User: The target is a DUF559 domain-containing protein from Sphingomonadales.

Target sequence: MPRDLSKARELRDNLSLPEGLLWRLLKGSPDGVHFRSQHPIGDYVLDFYCAKAKVAFEIDGIAHDMGDRPERDAARDAWLKGLGIEVVRIPATDVLKSPEDVAESIVRYCKR

Starting nanobody sequence: EVQLVESGGGLVQAGGSLRLSCVASGIDIDGDYMAWYRQPPGNERDWVATIGDTETAYADSVKGRFTVSRDNAKNTLYLQMNSLEPEDTATYYCWDLDYRIWGQGTLVTVSS

Folding the sequences together gives this model.
């Protein structure tokens, strides 16, 4: 069933700085690899998702102060793994330090 | 034709302040993801600060002392550097993600 599209649209409109930076590099299907931003699946929303490779990429580590979720959710990852989806976590600082290198690595990972 | 030119570097005593400018030509920087990086003598280039559409982020080493800002009317990115320390000595580079270009750098030397 489709998930709440309103929530996914809202999250895309409010991307964090490292998420927005990385999305500008991943949109447009670099090297033929297509990504979705803020992809809803089950009760979760994935930061970036490559359906062809079945890999989700999650940006971790830059919290906007109070109320931030834990960096890892073992139940979420196990549920996604049950669907055949791998979760790769990327430190927000890596994106900020070397955004083009990070994007290139993501694309290469999806093409193996 | 398209160019970023940094200025405002120089020699300053520890505890002092400098304001760097990055003037863009041939492009309009309004809404671009832009960043400051620095390369200390004999070391690798380090990330300093990033500005997106509405958000900013800072390396931990400069947080609270440096402020990145943008004046779209002057097509200029700024870095206000306060409470300078000798470890801030570096060549500072301006980067525009949307146009994938770098400036040529401006040297900042902080003496103790």
């Amino acid at each position: 069933m489709p998930r709440d599209l309103s929530k996914a649209r809202e999250l895309r409109d409010n991307l964090s700085l490292p998420e927005g930076l990385l999305w500008r590099l991943l949109k447009g299907s670099p090297d033929g690899v297509h990504f979705r931003s803020q992809h809803p699946i089950g009760d979760y929303v994935l930061d970036f998702y490559c359906a062809k490779a079945k890999v989700a990429f999650e940006i971790d580590g830059i919290a906007h102060d109070m109320g931030d979720r834990p960096e890892r959710d073992a139940a979420r990852d196990a549920w996604l793994k049950g669907l055949g989806i791998e979760v790769v976590r990327i430190p927000a600082t890596d994106v900020l330090k070397s955004p083009e290198d990070v994007a290139e690595s993501i694309v290469r990972y999806c093409k193996r | 034709e398209v160019q970023l030119v940094e200025s405002g570097g120089g020699l300053v005593q520890a505890g002092g302040s400098l304001r760097l400018s990055c003037v863009a030509s041939g492009i309009d920087i309004d809404g671009d993801y832009m960043a400051w990086y620095r390369q200390p003598p004999g070391n690798e280039r380090d990330w300093v600060a990033t500005i997106g559409d509405t958000e900013t982020a800072y390396a931990d080493s400069v947080k609270g002392r440096f402020t990145v800002s943008r004046d779209n009317a002057k097509n200029t990115l700024y870095l206000q550097m306060n409470s300078l320390e000798p470890e801030d000595t570096a060549t500072y580079y301006c980067w525009d993600l949307d146009y994938r270009i770098w400036g040529q750098g401006t040297l900042v030397t902080v003496s103790s």

Reply: All structures and binding outcomes here are computational predictions, and none has been measured.

User: What do the binder mutations E55Q and L97V do?

Reply: Together they are expected to enhance affinity. In CDR2, Gln55 keeps the hydrogen bond to the backbone of target Leu17, adds one to that of Leu15 and rests against Ser16. Unlike glutamate, its amide can donate hydrogen bonds as well as accept them, which may suit this loop. In CDR3, the shorter Val97 still meets target Leu21 and Leu25 but leaves Arg24. This variant becomes the current lead.

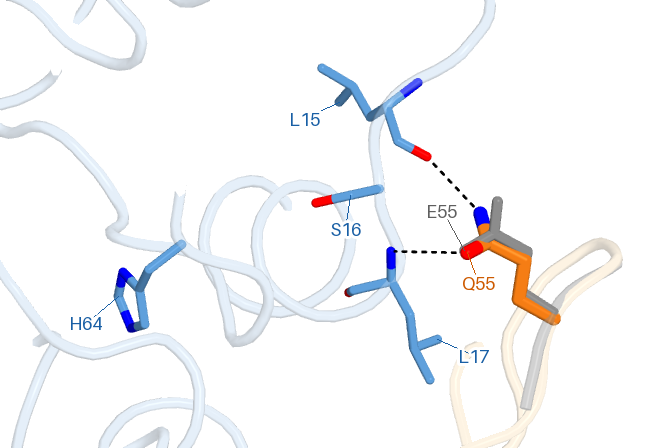
E55Q beside target Leu15, Ser16 and Leu17, with the old side chain gray, the new one orange and target residues blue. The close-ups each come from a single predicted structure, whose polar contacts are dashed; the discussion ignores those that don't recur across predictions.

User: What about Y33Q with G52H?

Reply: This variant is far less likely to bind, by the model, and has no reliable pose. In the current lead, Tyr33 of CDR1 lies against target Leu17, Gly20, Leu21 and Arg24, while binder Gly52 only grazes Leu17. Glutamine may cover that helix poorly, or histidine may crowd CDR2.

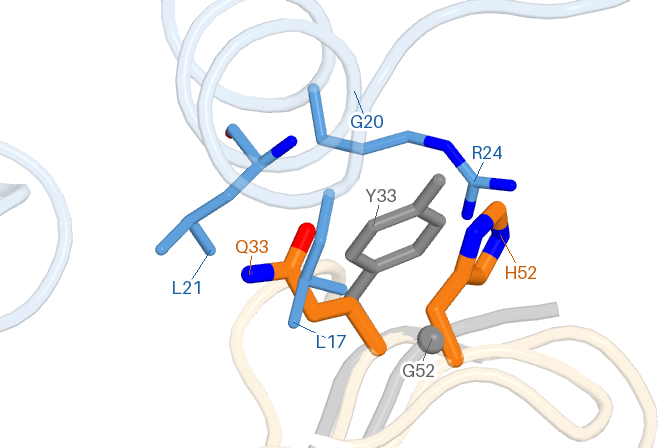
Y33Q and G52H laid onto the earlier pose, with target Leu17, Gly20, Leu21 and Arg24.

User: How do A57E and D98E fare?

Reply: The model makes binding more likely. In CDR2, Glu57 reaches target Leu17 as well as Leu96, probably through its longer carbon chain. In CDR3, Glu98 keeps the salt bridge to target Arg24 but no longer packs against it. Elsewhere, binder Tyr37 and Thr50 gain contact with target Lys97 and Leu96 respectively, and binder Trp95 hydrogen-bonds to target Glu100, though the binder's Gly31 backbone loses its bond to Arg24. Both mutations join the current lead.

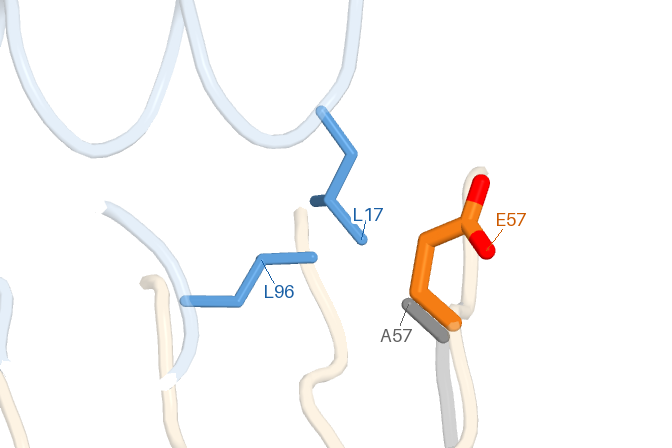
A57E with target Leu17 and Leu96.

User: And G52L with V97A?

Reply: A large drop in affinity is expected, and the binder cannot be placed with confidence. Val97 touches target Leu21, Arg24 and Leu25 in the current lead, and alanine may be too short to do so. Leucine also adds bulk at binder position 52, close to target Leu17.

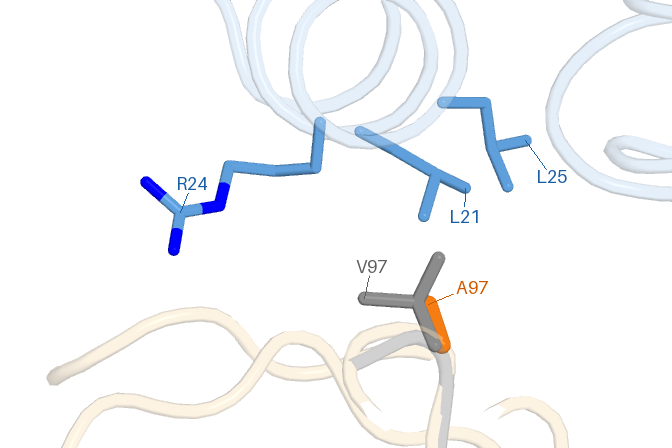
V97A laid onto the earlier pose, with target Leu21, Arg24 and Leu25.

User: What happens with Y33H, T56N and E57D?

Reply: Binding becomes much less likely, by the model, and no dependable pose emerges. Histidine is smaller and more polar than binder Tyr33, and aspartate may not span target Leu17 and Leu96 as Glu57 does. Binder Thr56 has little contact to lose, but its share is unknown.

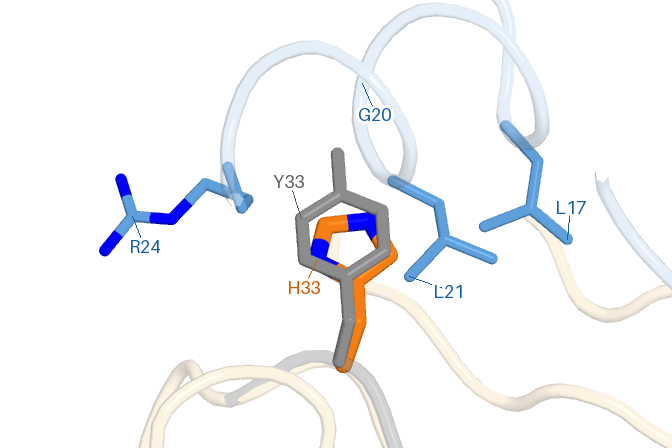
Y33H laid onto the earlier pose, with target Leu17, Gly20, Leu21 and Arg24.

User: What about T56V and V97F?

Reply: They are expected to reduce affinity sharply. Val56, like threonine, only brushes target Leu17. Phe97 keeps target Leu21, trades Leu25 for Pro99 and makes a backbone hydrogen bond to Arg24. The pose shifts: binder Arg100 gains a salt bridge to target Glu100, but binder Trp95 loses target Leu21 and Pro99, and binder Tyr37 loses its packing on target Lys97. The ring seems too large for valine's place.

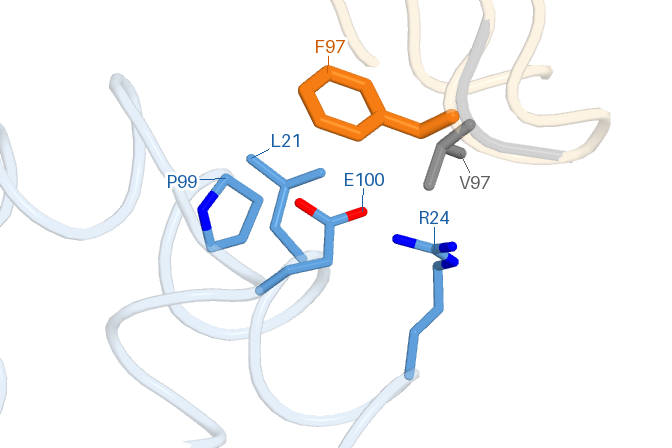
V97F with target Leu21, Arg24, Pro99 and Glu100, the old binder laid onto the new pose.

User: And E57Q, E98P and R100Y?

Reply: By the model, this variant is far less likely to bind, and its pose is uncertain. Pro98 cannot form the salt bridge to target Arg24 and may distort CDR3. The other mutations alter residues that rest on target Leu17, Leu96 and Leu25, so they could also contribute.

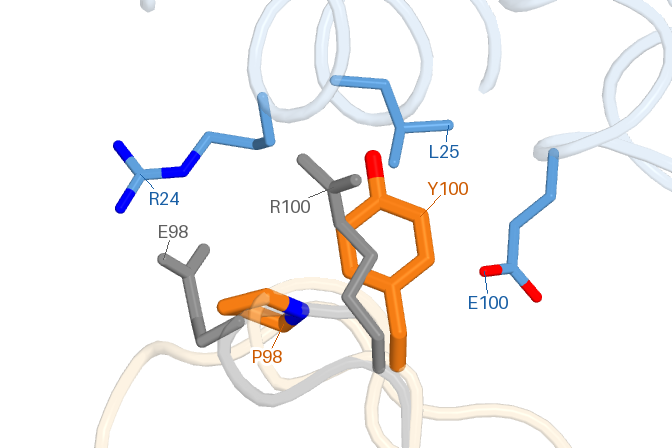
R100Y and E98P laid onto the earlier pose, with target Arg24, Leu25 and Glu100.

User: What do D53G, E98D and Y99R do?

Reply: They are expected to enhance affinity. The restored Asp98 packs against target Arg24 while keeping the salt bridge. Binder Tyr37 swaps its packing on target Lys97 for a hydrogen bond to that residue's backbone, while binder Thr50 and Trp95 lose target Leu96 and Leu21 respectively. Binder positions 53 and 99 have no steady contact before or after, so contacts do not explain any part they play. All three mutations enter the current lead.

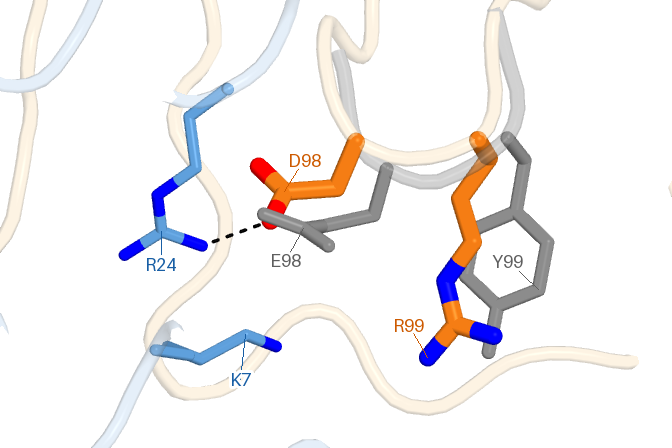
E98D and Y99R with target Lys7 and Arg24, the old binder laid onto the new pose.

User: How about Y33L with D98E?

Reply: Expected affinity falls steeply. Leu33 still meets target Gly20, Leu21 and Arg24, and Glu98 keeps the salt bridge and packing. However, binder Tyr37 loses its bond to target Lys97, and binder Gln55 leaves target Ser16. Since an earlier lead carries Glu98, the missing aromatic ring is the likelier cause.

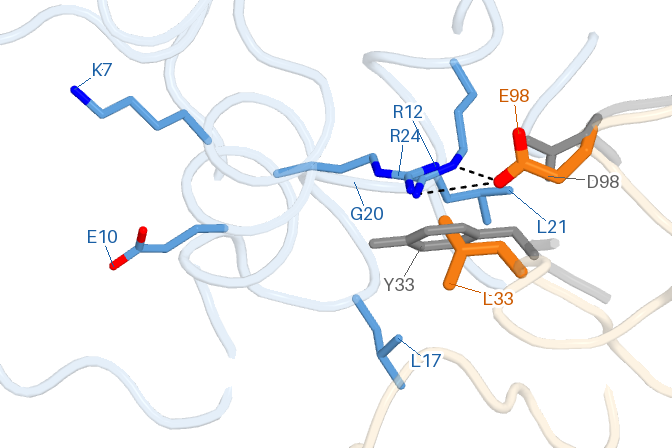
Y33L and D98E with target residues including Gly20, Leu21 and Arg24.

User: And Y33E with V97I?

Reply: The model finds binding far less likely and settles on no clear pose. Glu33 would put a charge where the ring covers target Gly20 and Leu21, a cost that nearby Arg24 may not repay. Ile97 adds bulk against target Leu21 and Leu25.

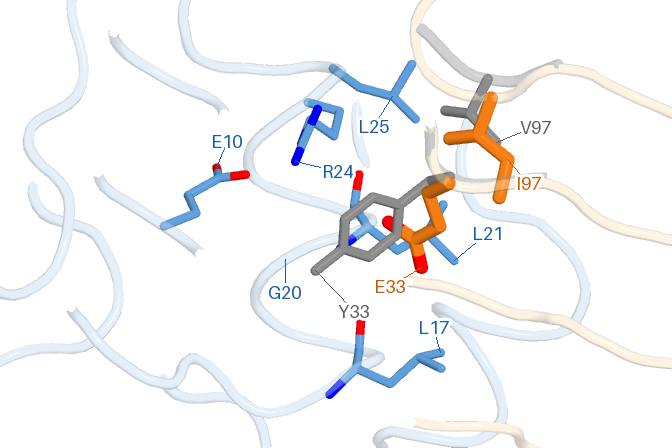
Y33E and V97I laid onto the earlier pose, with target Gly20, Leu21, Arg24 and Leu25.

User: What comes of D28Y, G31V and E57S?

Reply: These are expected to reduce affinity greatly. Ser57 keeps target Leu96 but loses Leu17, and binder Tyr37 loses its bond to the Leu96 backbone. In CDR1, position 28 still has no steady contact and position 31 still skims target Arg24. That points tentatively to the shorter side chain at 57.

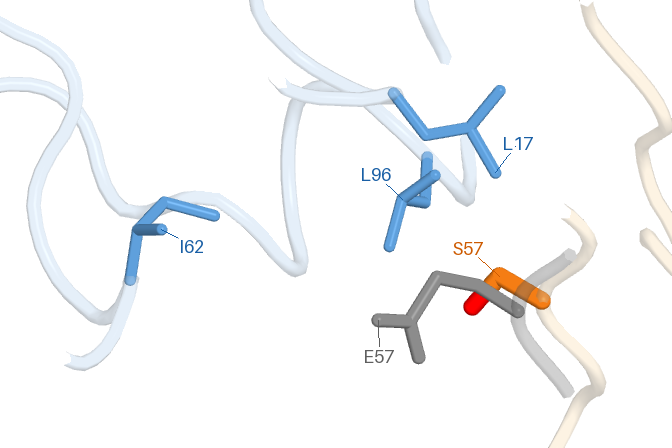
E57S with target Leu17, Ile62 and Leu96.

User: What about Y33S and E57Y?

Reply: This pair is much less likely to bind, by the model, with no trustworthy pose. Ser33 removes the ring from the target helix, while Tyr57 may be too bulky between target Leu17 and Leu96.

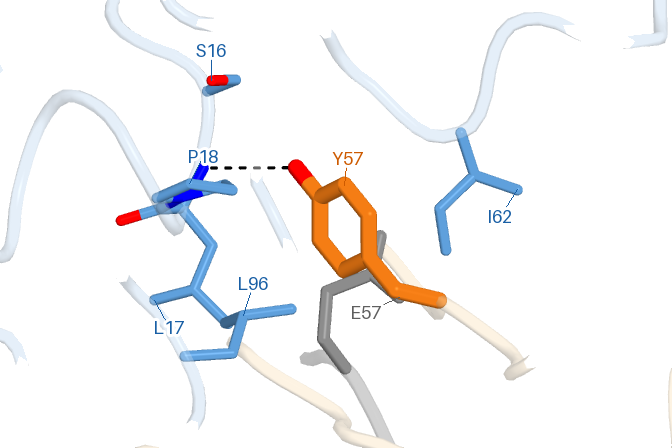
E57Y with target residues including Leu17, Ile62 and Leu96.

User: And Y33F with E57P?

Reply: A large loss of affinity is expected. The binder moves to a different patch, with Phe33 on target Lys54, Leu83 and Ile85, and Pro57 on target Trp79 and Leu83. Proline may disturb the CDR2 backbone, so this does not show that Tyr33 needs its hydroxyl.

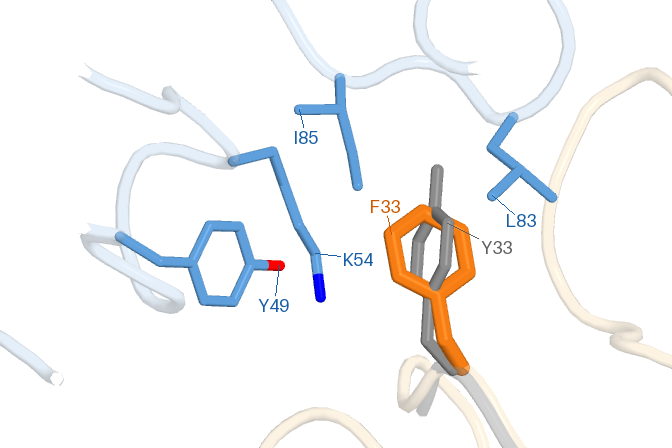
Y33F with target Tyr49, Lys54, Leu83 and Ile85, the old binder laid onto the new pose.

User: How do Y33E, V97I and R100F fare?

Reply: Binding is far less likely, by the model, and no pose is convincing. In the current lead, Arg100 hydrogen-bonds to the backbone of target Arg24 and leans on Leu25. A phenylalanine side chain cannot make that bond, and it does not rescue the other two mutations.

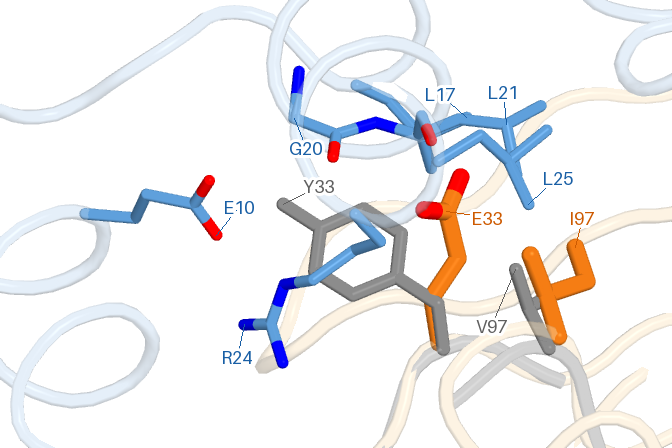
Y33E and V97I laid onto the earlier pose, with target Gly20, Leu21, Arg24 and Leu25.

User: What about G31T and I51S?

Reply: Expected affinity is essentially unchanged. The backbone of Thr31 gains a hydrogen bond to target Arg24, while Ser51, like isoleucine, hardly reaches target Leu17. The extra bond brings no evident net benefit, and the current lead stays.

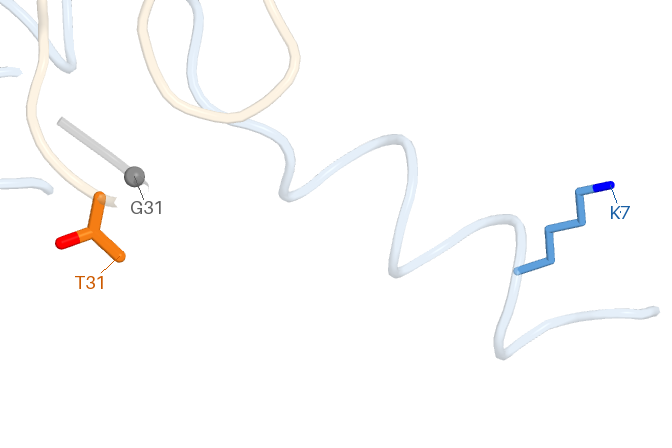
G31T with target Lys7.

User: And T50Y with V97E?

Reply: They are expected to reduce affinity severely, leaving the pose unresolved. Tyrosine may not fit where binder Thr50 meets target Leu17, and Glu97 would press a charge against the nonpolar target Leu21 and Leu25.

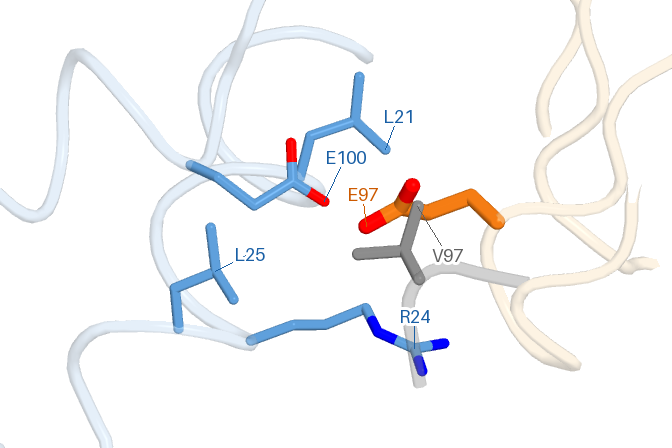
V97E with target Leu21, Arg24, Leu25 and Glu100.

User: What do G52M and W95I do?

Reply: The model rates this variant far less likely to bind and gives no firm placement. Isoleucine lacks the broad ring that Trp95 of CDR3 lays on target Pro99 and Glu100, and Met52 may crowd the binder near target Leu17.

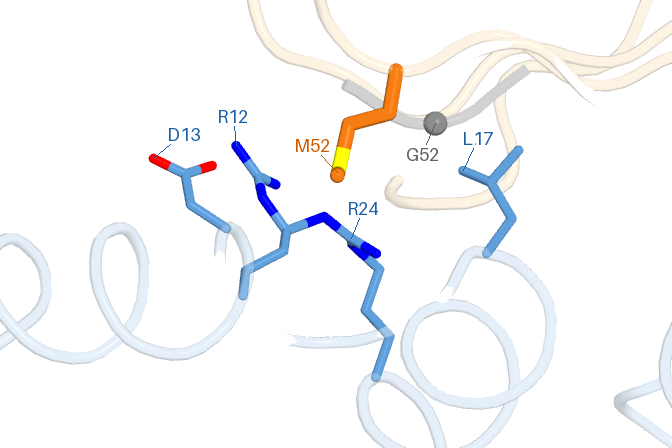
G52M with target Arg12, Asp13, Leu17 and Arg24.

User: How about Y33H with G52M?

Reply: Expected affinity is much reduced, again without a reliable pose. His33 may cover target Gly20, Leu21 and Arg24 less well, and binder position 52 may need glycine's small size or flexibility. The two effects cannot be separated.

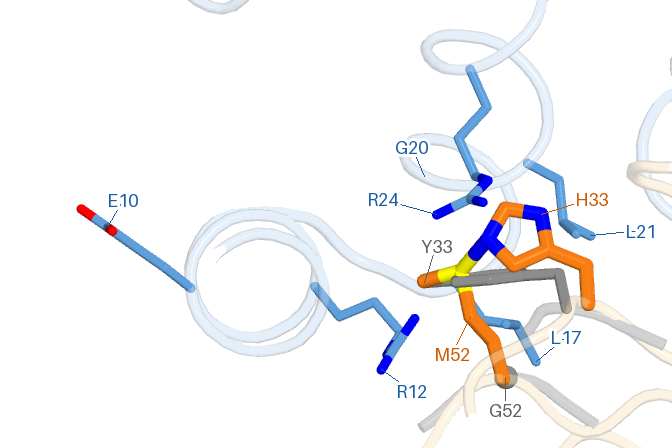
Y33H and G52M with target residues including Leu17, Gly20, Leu21 and Arg24.

User: Which design comes out best?

Reply: It is the current lead, which carries D53G, E55Q, A57E, L97V and Y99R. By the model, it is far more likely to bind than the starting nanobody, and its interface is predicted with confidence.

Final sequence: EVQLVESGGGLVQAGGSLRLSCVASGIDIDGDYMAWYRQPPGNERDWVATIGGTQTEYADSVKGRFTVSRDNAKNTLYLQMNSLEPEDTATYYCWDVDRRIWGQGTLVTVSS

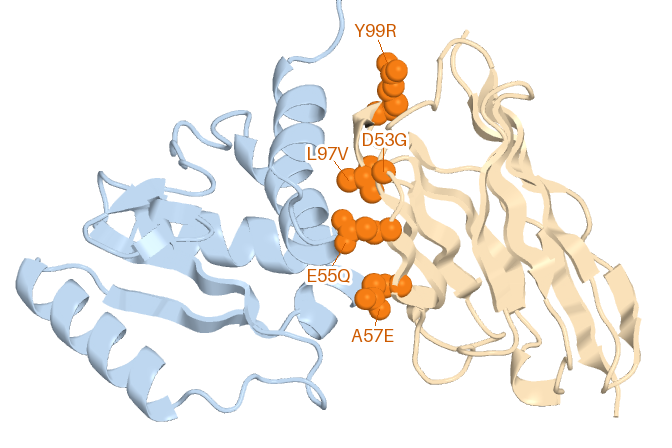
The final complex, with the target pale blue, the binder pale orange and side chains that differ from the start as orange spheres.

User: What does this target want from a binder?

Reply: The predictions favor nonpolar cover for its leucines, edged with polar bonds. On the target helix bearing Leu21, Arg24 and Leu25, that means binder Tyr33, a compact Val97, an acid at 98 to pair with Arg24, and Arg100 bonding to the backbone. Around target Leu17, they favor a small binder Thr50, an amide at 55 for the loop backbone, and Glu57 reaching across to target Leu96. The binder's aromatic Tyr37, Trp47 and Trp95 hold the target stretch from Leu96 to Glu100, though the first two are never varied.

The predictions disfavor variants that replace binder Tyr33 or Trp95, enlarge Thr50 or Gly52, shorten Glu57, put a ring or charge at 97, or place proline at 57 or 98. Every variant combines mutations, so these preferences at single positions remain inferences.